The surface this minibinder covers is mostly helical, with exposed aromatic and aliphatic side chains among polar and charged ones. It belongs to an XRE family transcriptional regulator from Bacillota.

The target sequence, possibly one domain of the protein: MHLRFIFEALSDLNAPGEYMRYYRQLRGLTTRQLAEKLNIVPATVLAYEQGRFPIPYDIAVLLAEELQISESLLFDDFCVFISAPYTKLLHTVRKSYGLSQIDFAEKADISPSIYAKWESGSRRPSRKMYQQLKAIYSEI

The starting binder, 66 residues long: SLIEDMQNMPPPQTFEGYIEQRREFLAARAQMRREGESPEAIRALEEAYDRNFEAMMKIAERELEQ

Predicted starting complex, target first:
């Protein structure tokens, strides 16, 4: 099998759900078998593969393990953010604006108490809240 | 090397730049795993990312104080 052929097959894929389906099939797993391994229903596996719903971070990590592939193939930008040292990133970027936690949270339209939990690491940001963070950063 | 490249990444200018650096780290780690690199080499890549990230954070804080 030529190396070029392998790269061309992979280069046709560009979404987490497409990589999920490709490698599930390569591993010889049905949607039912994969769902059983993940402790989710088969309809949810299909929904992720079709791109109907974003793959949750914790599921993407389990998928990478089960399918023996890189997490980076299954991660959208939110998952990449959650995988990073995001508490330190949030702290440093906020300090770069010269803002307290309270003032920054208010600018981003986020509860200060919830935002403090994100910087401390006691609570993970949701995808919705990630979009609000992203919006405030892009205004600069 | 991938490890040296990771150690020498320049500070990003935006939040999106930090996300891209993390994505580049994940891709580099995946490449090393595919090529059969030792667990020690993969850990060295992880430590290079962590040290570079911490250095970037310190540089950013120092520049704001001046």

The binder meets the target through its second and third helices. Every structure and outcome here is computed, and none is measured in an experiment. Each mutant edits the running best, initially the starting binder.

Q: What does Y18->F/M57->L do?

A: It comes out far ahead in the prediction and becomes the running best. On helix 2, tyrosine touches only target L89, whereas phenylalanine also reaches F81 and A84. On helix 3, leucine keeps methionine's contact with target T92 and adds L89. Shedding a hydroxyl plausibly suits this greasy patch, though either edit could carry the gain.

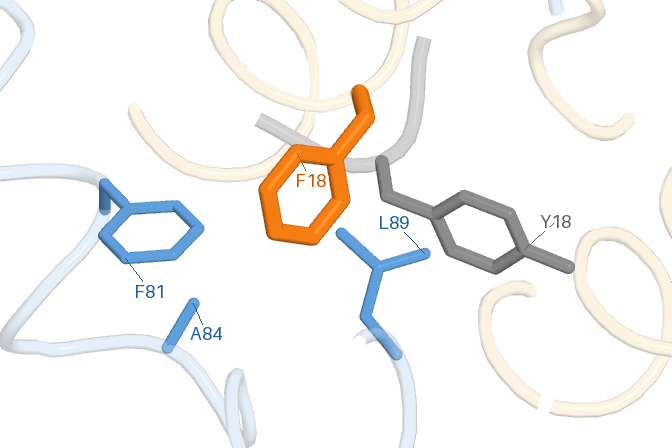
Y18->F, with the old side chain gray, the new one orange, and target F81, A84 and L89 blue. In every panel, a dashed line is a polar contact in that particular model; the text follows the consensus of the predictions, so the two can differ.

Q: How does F18->R/L26->P/L57->A fare?

A: It falls far behind, with no reliable placement on the target. Arginine brings charge to the hydrophobic patch, proline may distort helix 2 beside target F75, and alanine shortens the reach toward target L89 and T92.

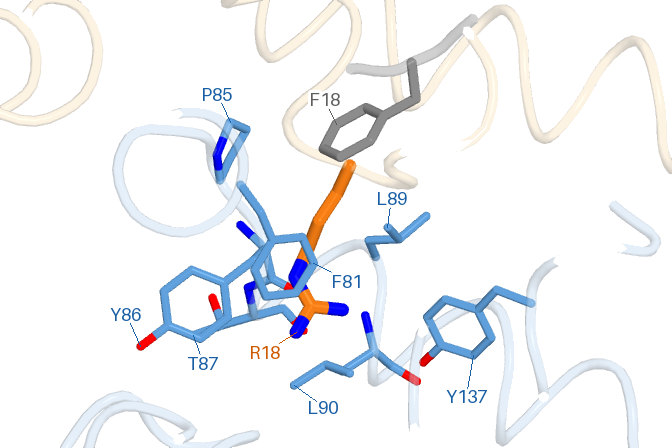
F18->R, overlaid on the earlier pose, near target F81, P85 and L89.

Q: What about R23->M/E65->L?

A: The prediction puts it far behind. Binder R23, on helix 2, pairs with target D77 and hydrogen-bonds to the backbone of S72 and F75, which methionine cannot do. Binder E65 has no steady partner. With no dependable model of this complex, the cause stays open.

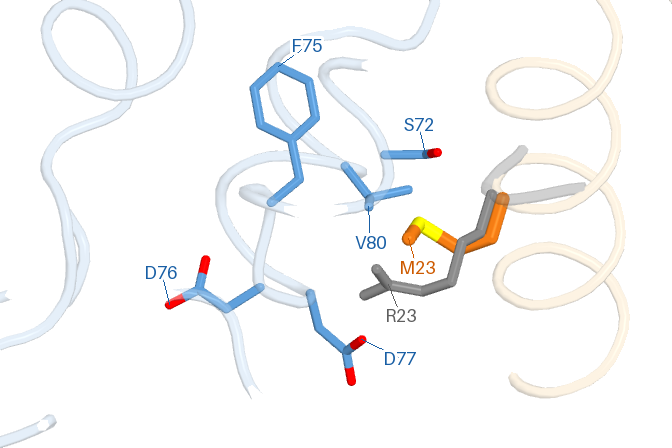
R23->M, overlaid on the earlier pose, near target S72, F75 and D77.

Q: And R23->V/F53->N/L57->Q?

A: This mutant also lands far behind, its position uncertain. Besides removing the arginine, it puts polar amides where helix 3 rests on target P85, K88, L89 and T92, probably a poor substitute for hydrophobic packing.

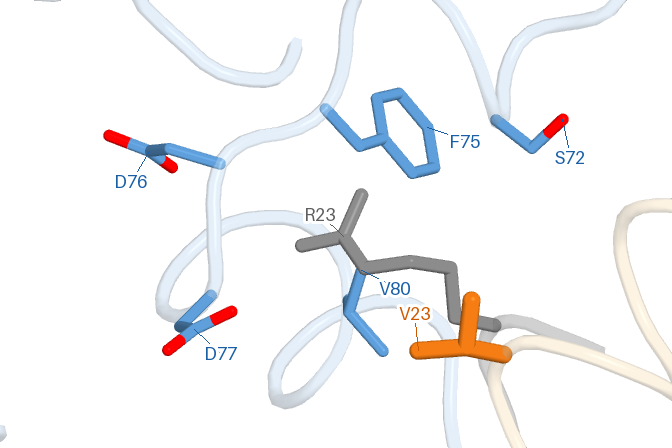
R23->V, overlaid on the earlier pose, near target D77 and V80.

Q: Where does R22->P/F53->K land?

A: Far behind in the prediction, without a convincing docked arrangement. Binder R22 lies against target V80 and A84 and hydrogen-bonds to S83. Proline cannot supply those bonds and may bend helix 2, while lysine replaces a ring with a positive charge near target K88.

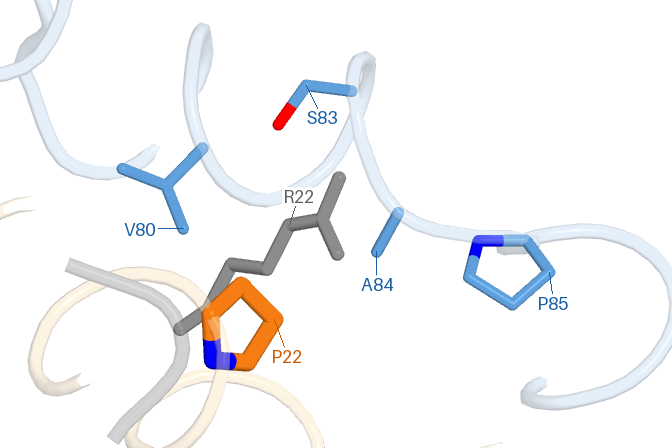
R22->P beside target V80, S83 and A84.

Q: What follows from R22->H/E61->S?

A: The mutant comes out behind. Histidine keeps the contacts with target V80 and A84 and the bonds to S83, and binder position 61 only grazes target T92 either way. The contacts do not explain the drop.

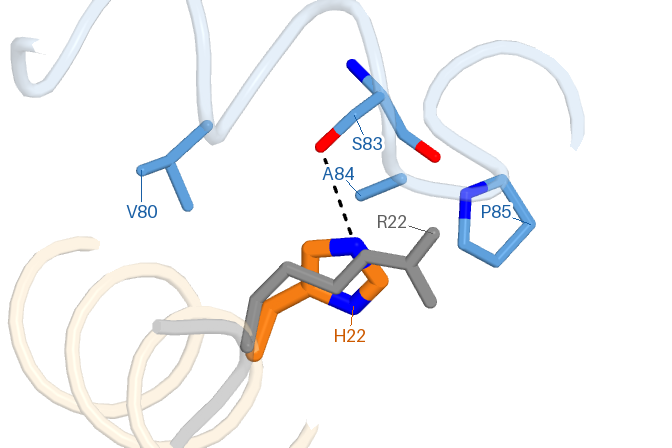
R22->H beside target V80, S83 and A84.

Q: How does F15->I/F53->H compare?

A: It trails by a wide margin. Binder F15, on helix 2, spans target F81, L89, Y130, K134 and Y137, but isoleucine retains only the last two. Histidine keeps target P85 and loses K88 and L89. Both smaller side chains appear to leave hydrophobic surface uncovered.

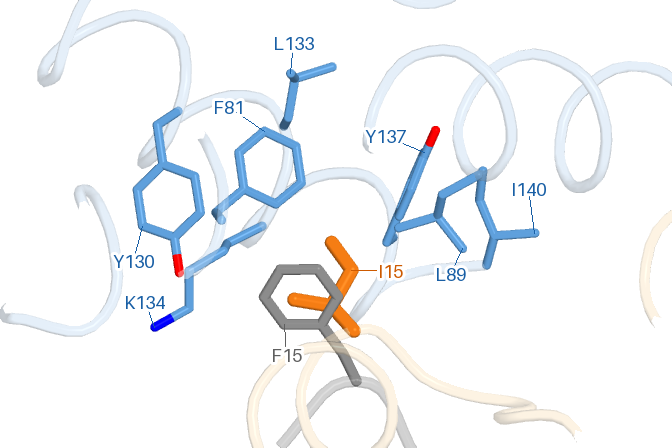
F15->I among target F81, L89, Y130, K134 and Y137.

Q: What happens with T14->S/R22->D?

A: It comes out far behind, and no pose can be trusted. Binder T14, in a loop, merely brushes target I140, so suspicion falls more on aspartate, which is short and negative where arginine stretches along target V80 and A84.

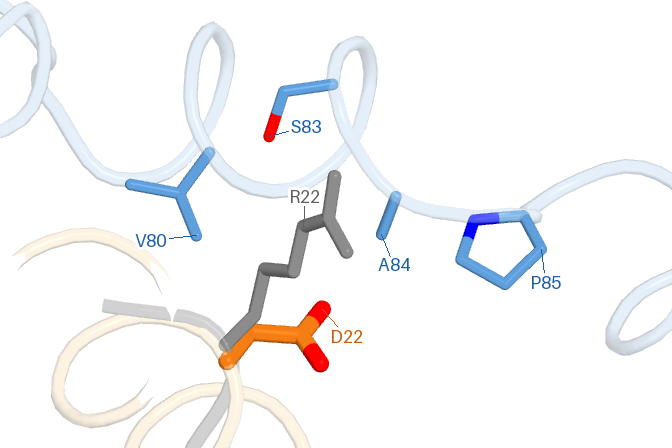
R22->D, overlaid on the earlier pose, near target V80, S83 and A84.

Q: And with T14->M/R22->N/A27->Y?

A: Again the prediction places the mutant far behind, and the binder shifts. Asparagine keeps target A84 but loses V80 and the S83 bonds, a likely cost. Methionine now meets target L89, while tyrosine, like the alanine before it, only skims target S70 and S72.

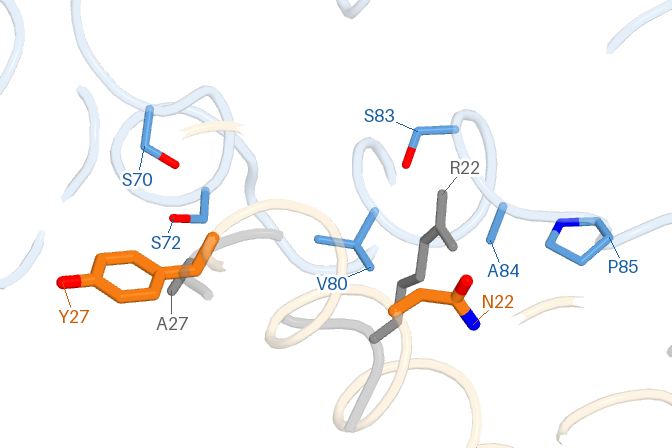
R22->N and A27->Y with target S70, S72, V80, S83 and A84.

Q: What do we expect of R23->E/A30->S/L57->N?

A: It finishes far behind, with no settled placement. Glutamate could repel target D77, serine adds polarity where helix 2 touches target S70, and asparagine removes the leucine lying against target L89 and T92. Their shares cannot be separated.

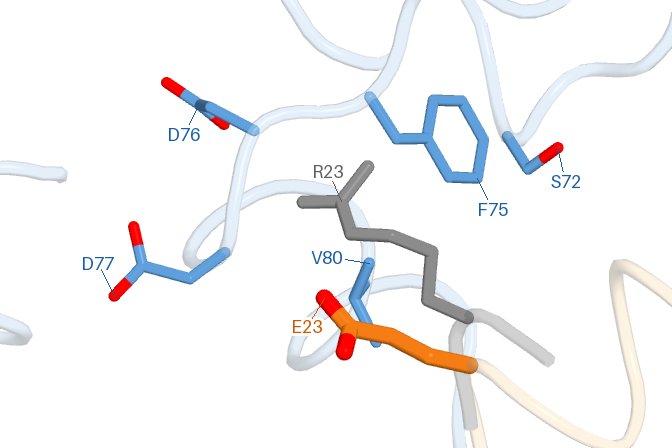
R23->E beside target S72, F75 and D77.

Q: How about F18->K/E61->K?

A: Far behind once more, and the predicted complex is unreliable. Binder E61 scarcely reaches target T92, so the likelier trouble is the charge replacing the ring against target F81, A84 and L89.

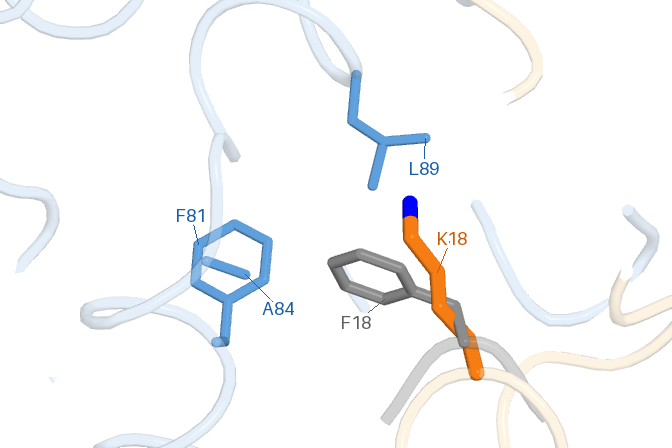
F18->K, overlaid on the earlier pose, near target F81, A84 and L89.

Q: What does D5->Q/A60->V bring?

A: It comes out ahead in the prediction, and both edits join the running best. Position 5, on helix 1, has no lasting contact before or after. On helix 3, alanine grazes target S96, while valine grazes T92 and V93. Such faint contacts leave the gain unexplained.

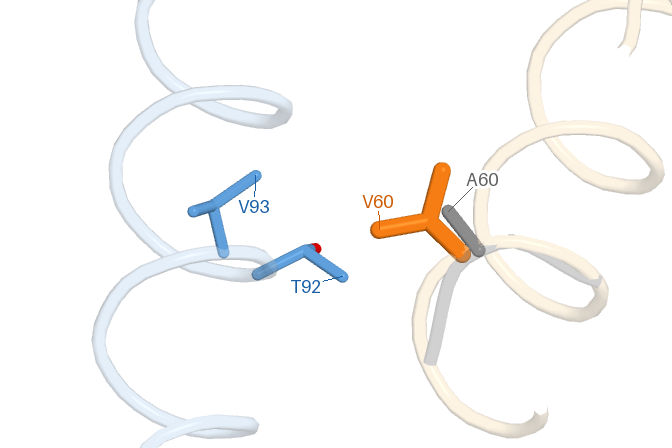
A60->V beside target T92 and V93.

Q: Where does F15->I/L26->K stand?

A: It drops far behind, in a different pose. Isoleucine leaves the target's aromatic cluster for T92. Lysine gives up target F75 for E139 and the backbone of I140, close to the like charge of K134. The original hydrophobic pair may help set the binder's orientation.

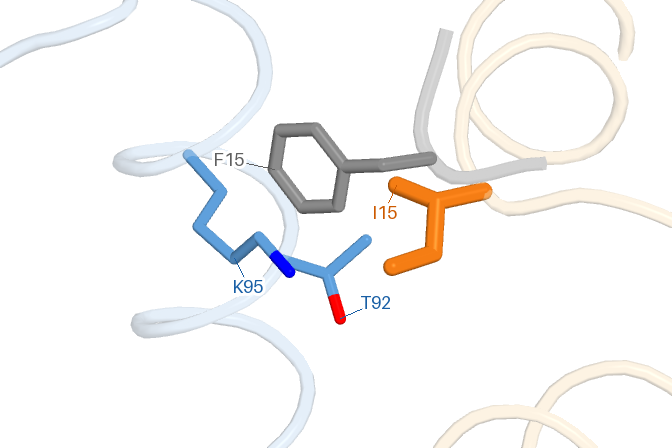
F15->I near target T92 and K95, with the old binder overlaid on the mutant's pose.

Q: How does R23->S/M56->F/E63->K fare?

A: The prediction puts it ahead, making it the running best. Serine keeps target V80 but gives up the salt bridge and backbone bonds, and binder F18 loses target F81. On helix 3, phenylalanine settles against target L89, which methionine hardly reaches, and lysine gains a contact with target I140. The new packing may be responsible, but no edit is tested alone.

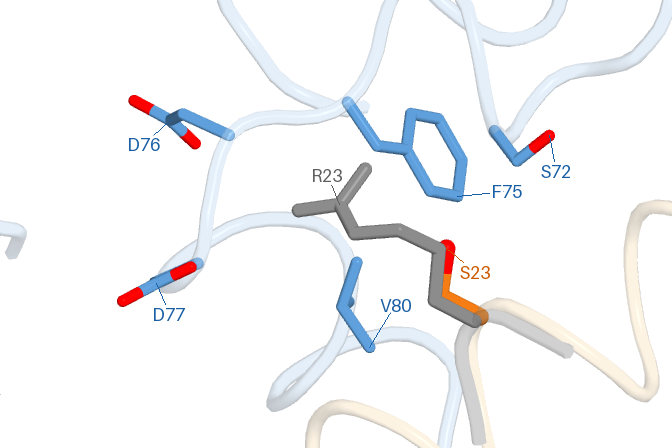
R23->S beside target S72, F75, D77 and V80.

Q: What about F53->W/K63->W?

A: This pair comes out behind. Binder W53 keeps target P85 but loses K88, and binder W63 touches target I140 as lysine does. The bulky rings may nudge helix 3: binder V60 gains packing, while L57 loses target T92 and binder L64 loses target V93 and I140.

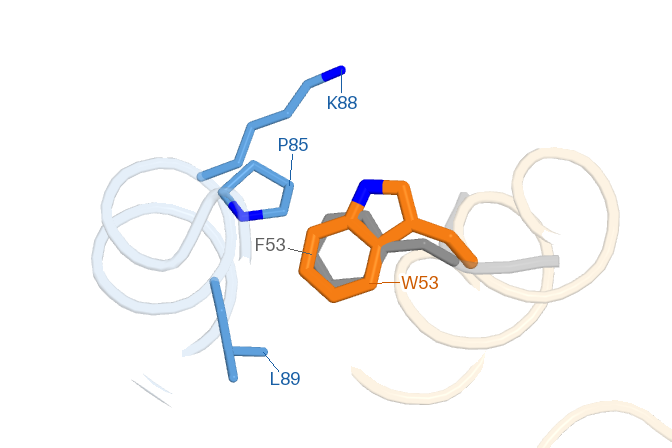
F53->W beside target P85, K88 and L89.

Q: And F15->L/F53->Q?

A: It ends up far behind in the prediction. Leucine holds target F81, K134 and Y137 but misses L89 and Y130, and glutamine retains only target P85. Hydrophobicity alone may not replace the breadth of a ring at position 15, although the polar glutamine could also account for the loss.

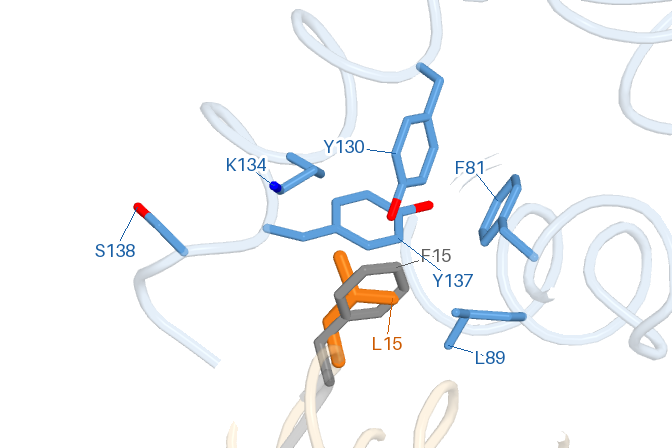
F15->L among target F81, L89, Y130, K134 and Y137.

Q: What happens with S23->R/R33->K?

A: It comes out about level, so the running best stands. Arginine regains the salt bridge to target D77 and the backbone bonds to S72 and F75, while binder position 33 makes no steady contact either way. These attractive-looking polar bonds apparently add little here, so their loss alone is a doubtful explanation for the earlier setbacks involving position 23.

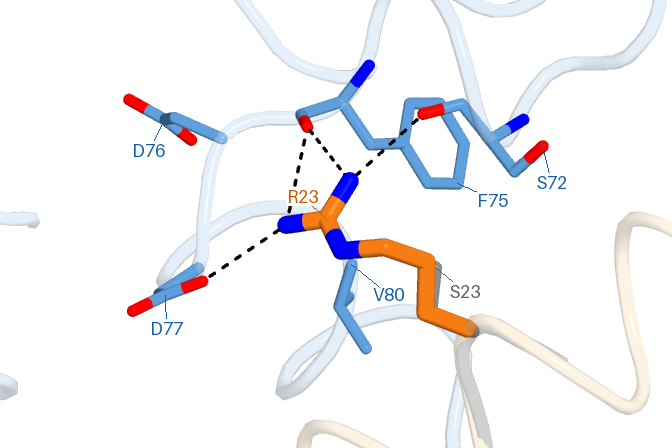
S23->R beside target S72, F75, D77 and V80.

Q: How does F15->K/E54->L/L64->I compare?

A: It falls far behind, with no credible pose. Lysine puts charge into the aromatic cluster near target K134, leucine cannot keep the salt bridge to target K88, and isoleucine changes the shape facing target V93, S96, Y97 and I140. Any of these may contribute.

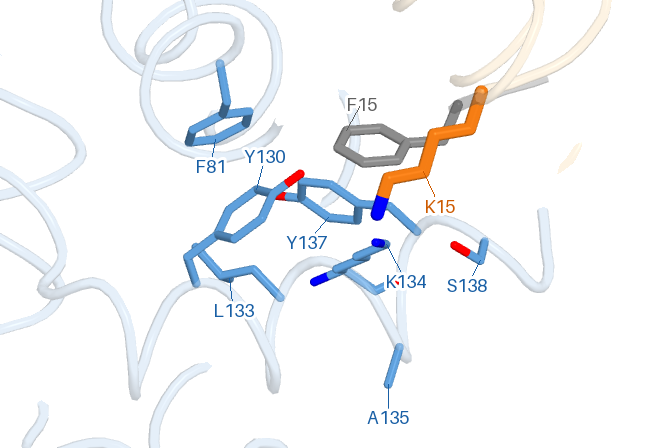
F15->K, overlaid on the earlier pose, near target F81, Y130, K134 and Y137.

The best design overall carries D5->Q/Y18->F/R23->S/M56->F/M57->L/A60->V/E63->K and comes out far ahead of the start, with a confidently predicted interface.

Its sequence: SLIEQMQNMPPPQTFEGFIEQRSEFLAARAQMRREGESPEAIRALEEAYDRNFEAFLKIVERKLEQ

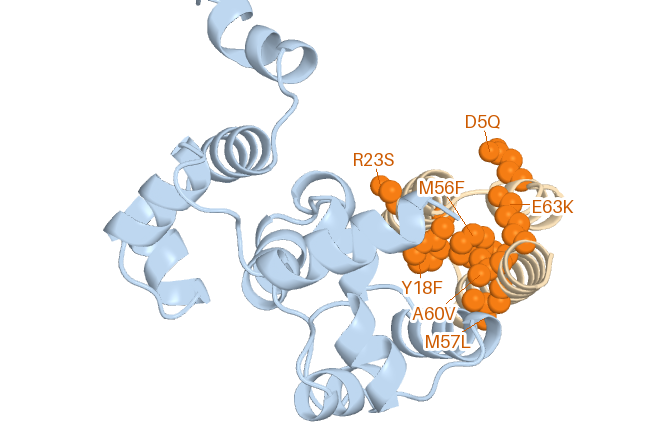
The final complex, with the target pale blue, the binder pale orange, and side chains that differ from the start as orange spheres.

The predictions favor broad hydrophobic packing around target F81 and L89, though the edits come in groups and each position's role is inferred. On binder helix 2, that means phenylalanine at 15 and 18, with I19 and L26 covering target V80 and F75. Arginine is preferred at binder position 22, where it bonds to target S83, while position 23 accepts serine or arginine.

On binder helix 3, the favored set is phenylalanine at 53 and 56 and leucine at 57. The best design also retains E54 opposite target K88 and places binder K63 and L64 against target I140. The predictions argue against charged or polar side chains at binder positions 15, 18, 53 and 57, aliphatic replacements at 15, shorter residues at 22, an acid facing target D77, proline within helix 2, and paired tryptophans at binder positions 53 and 63.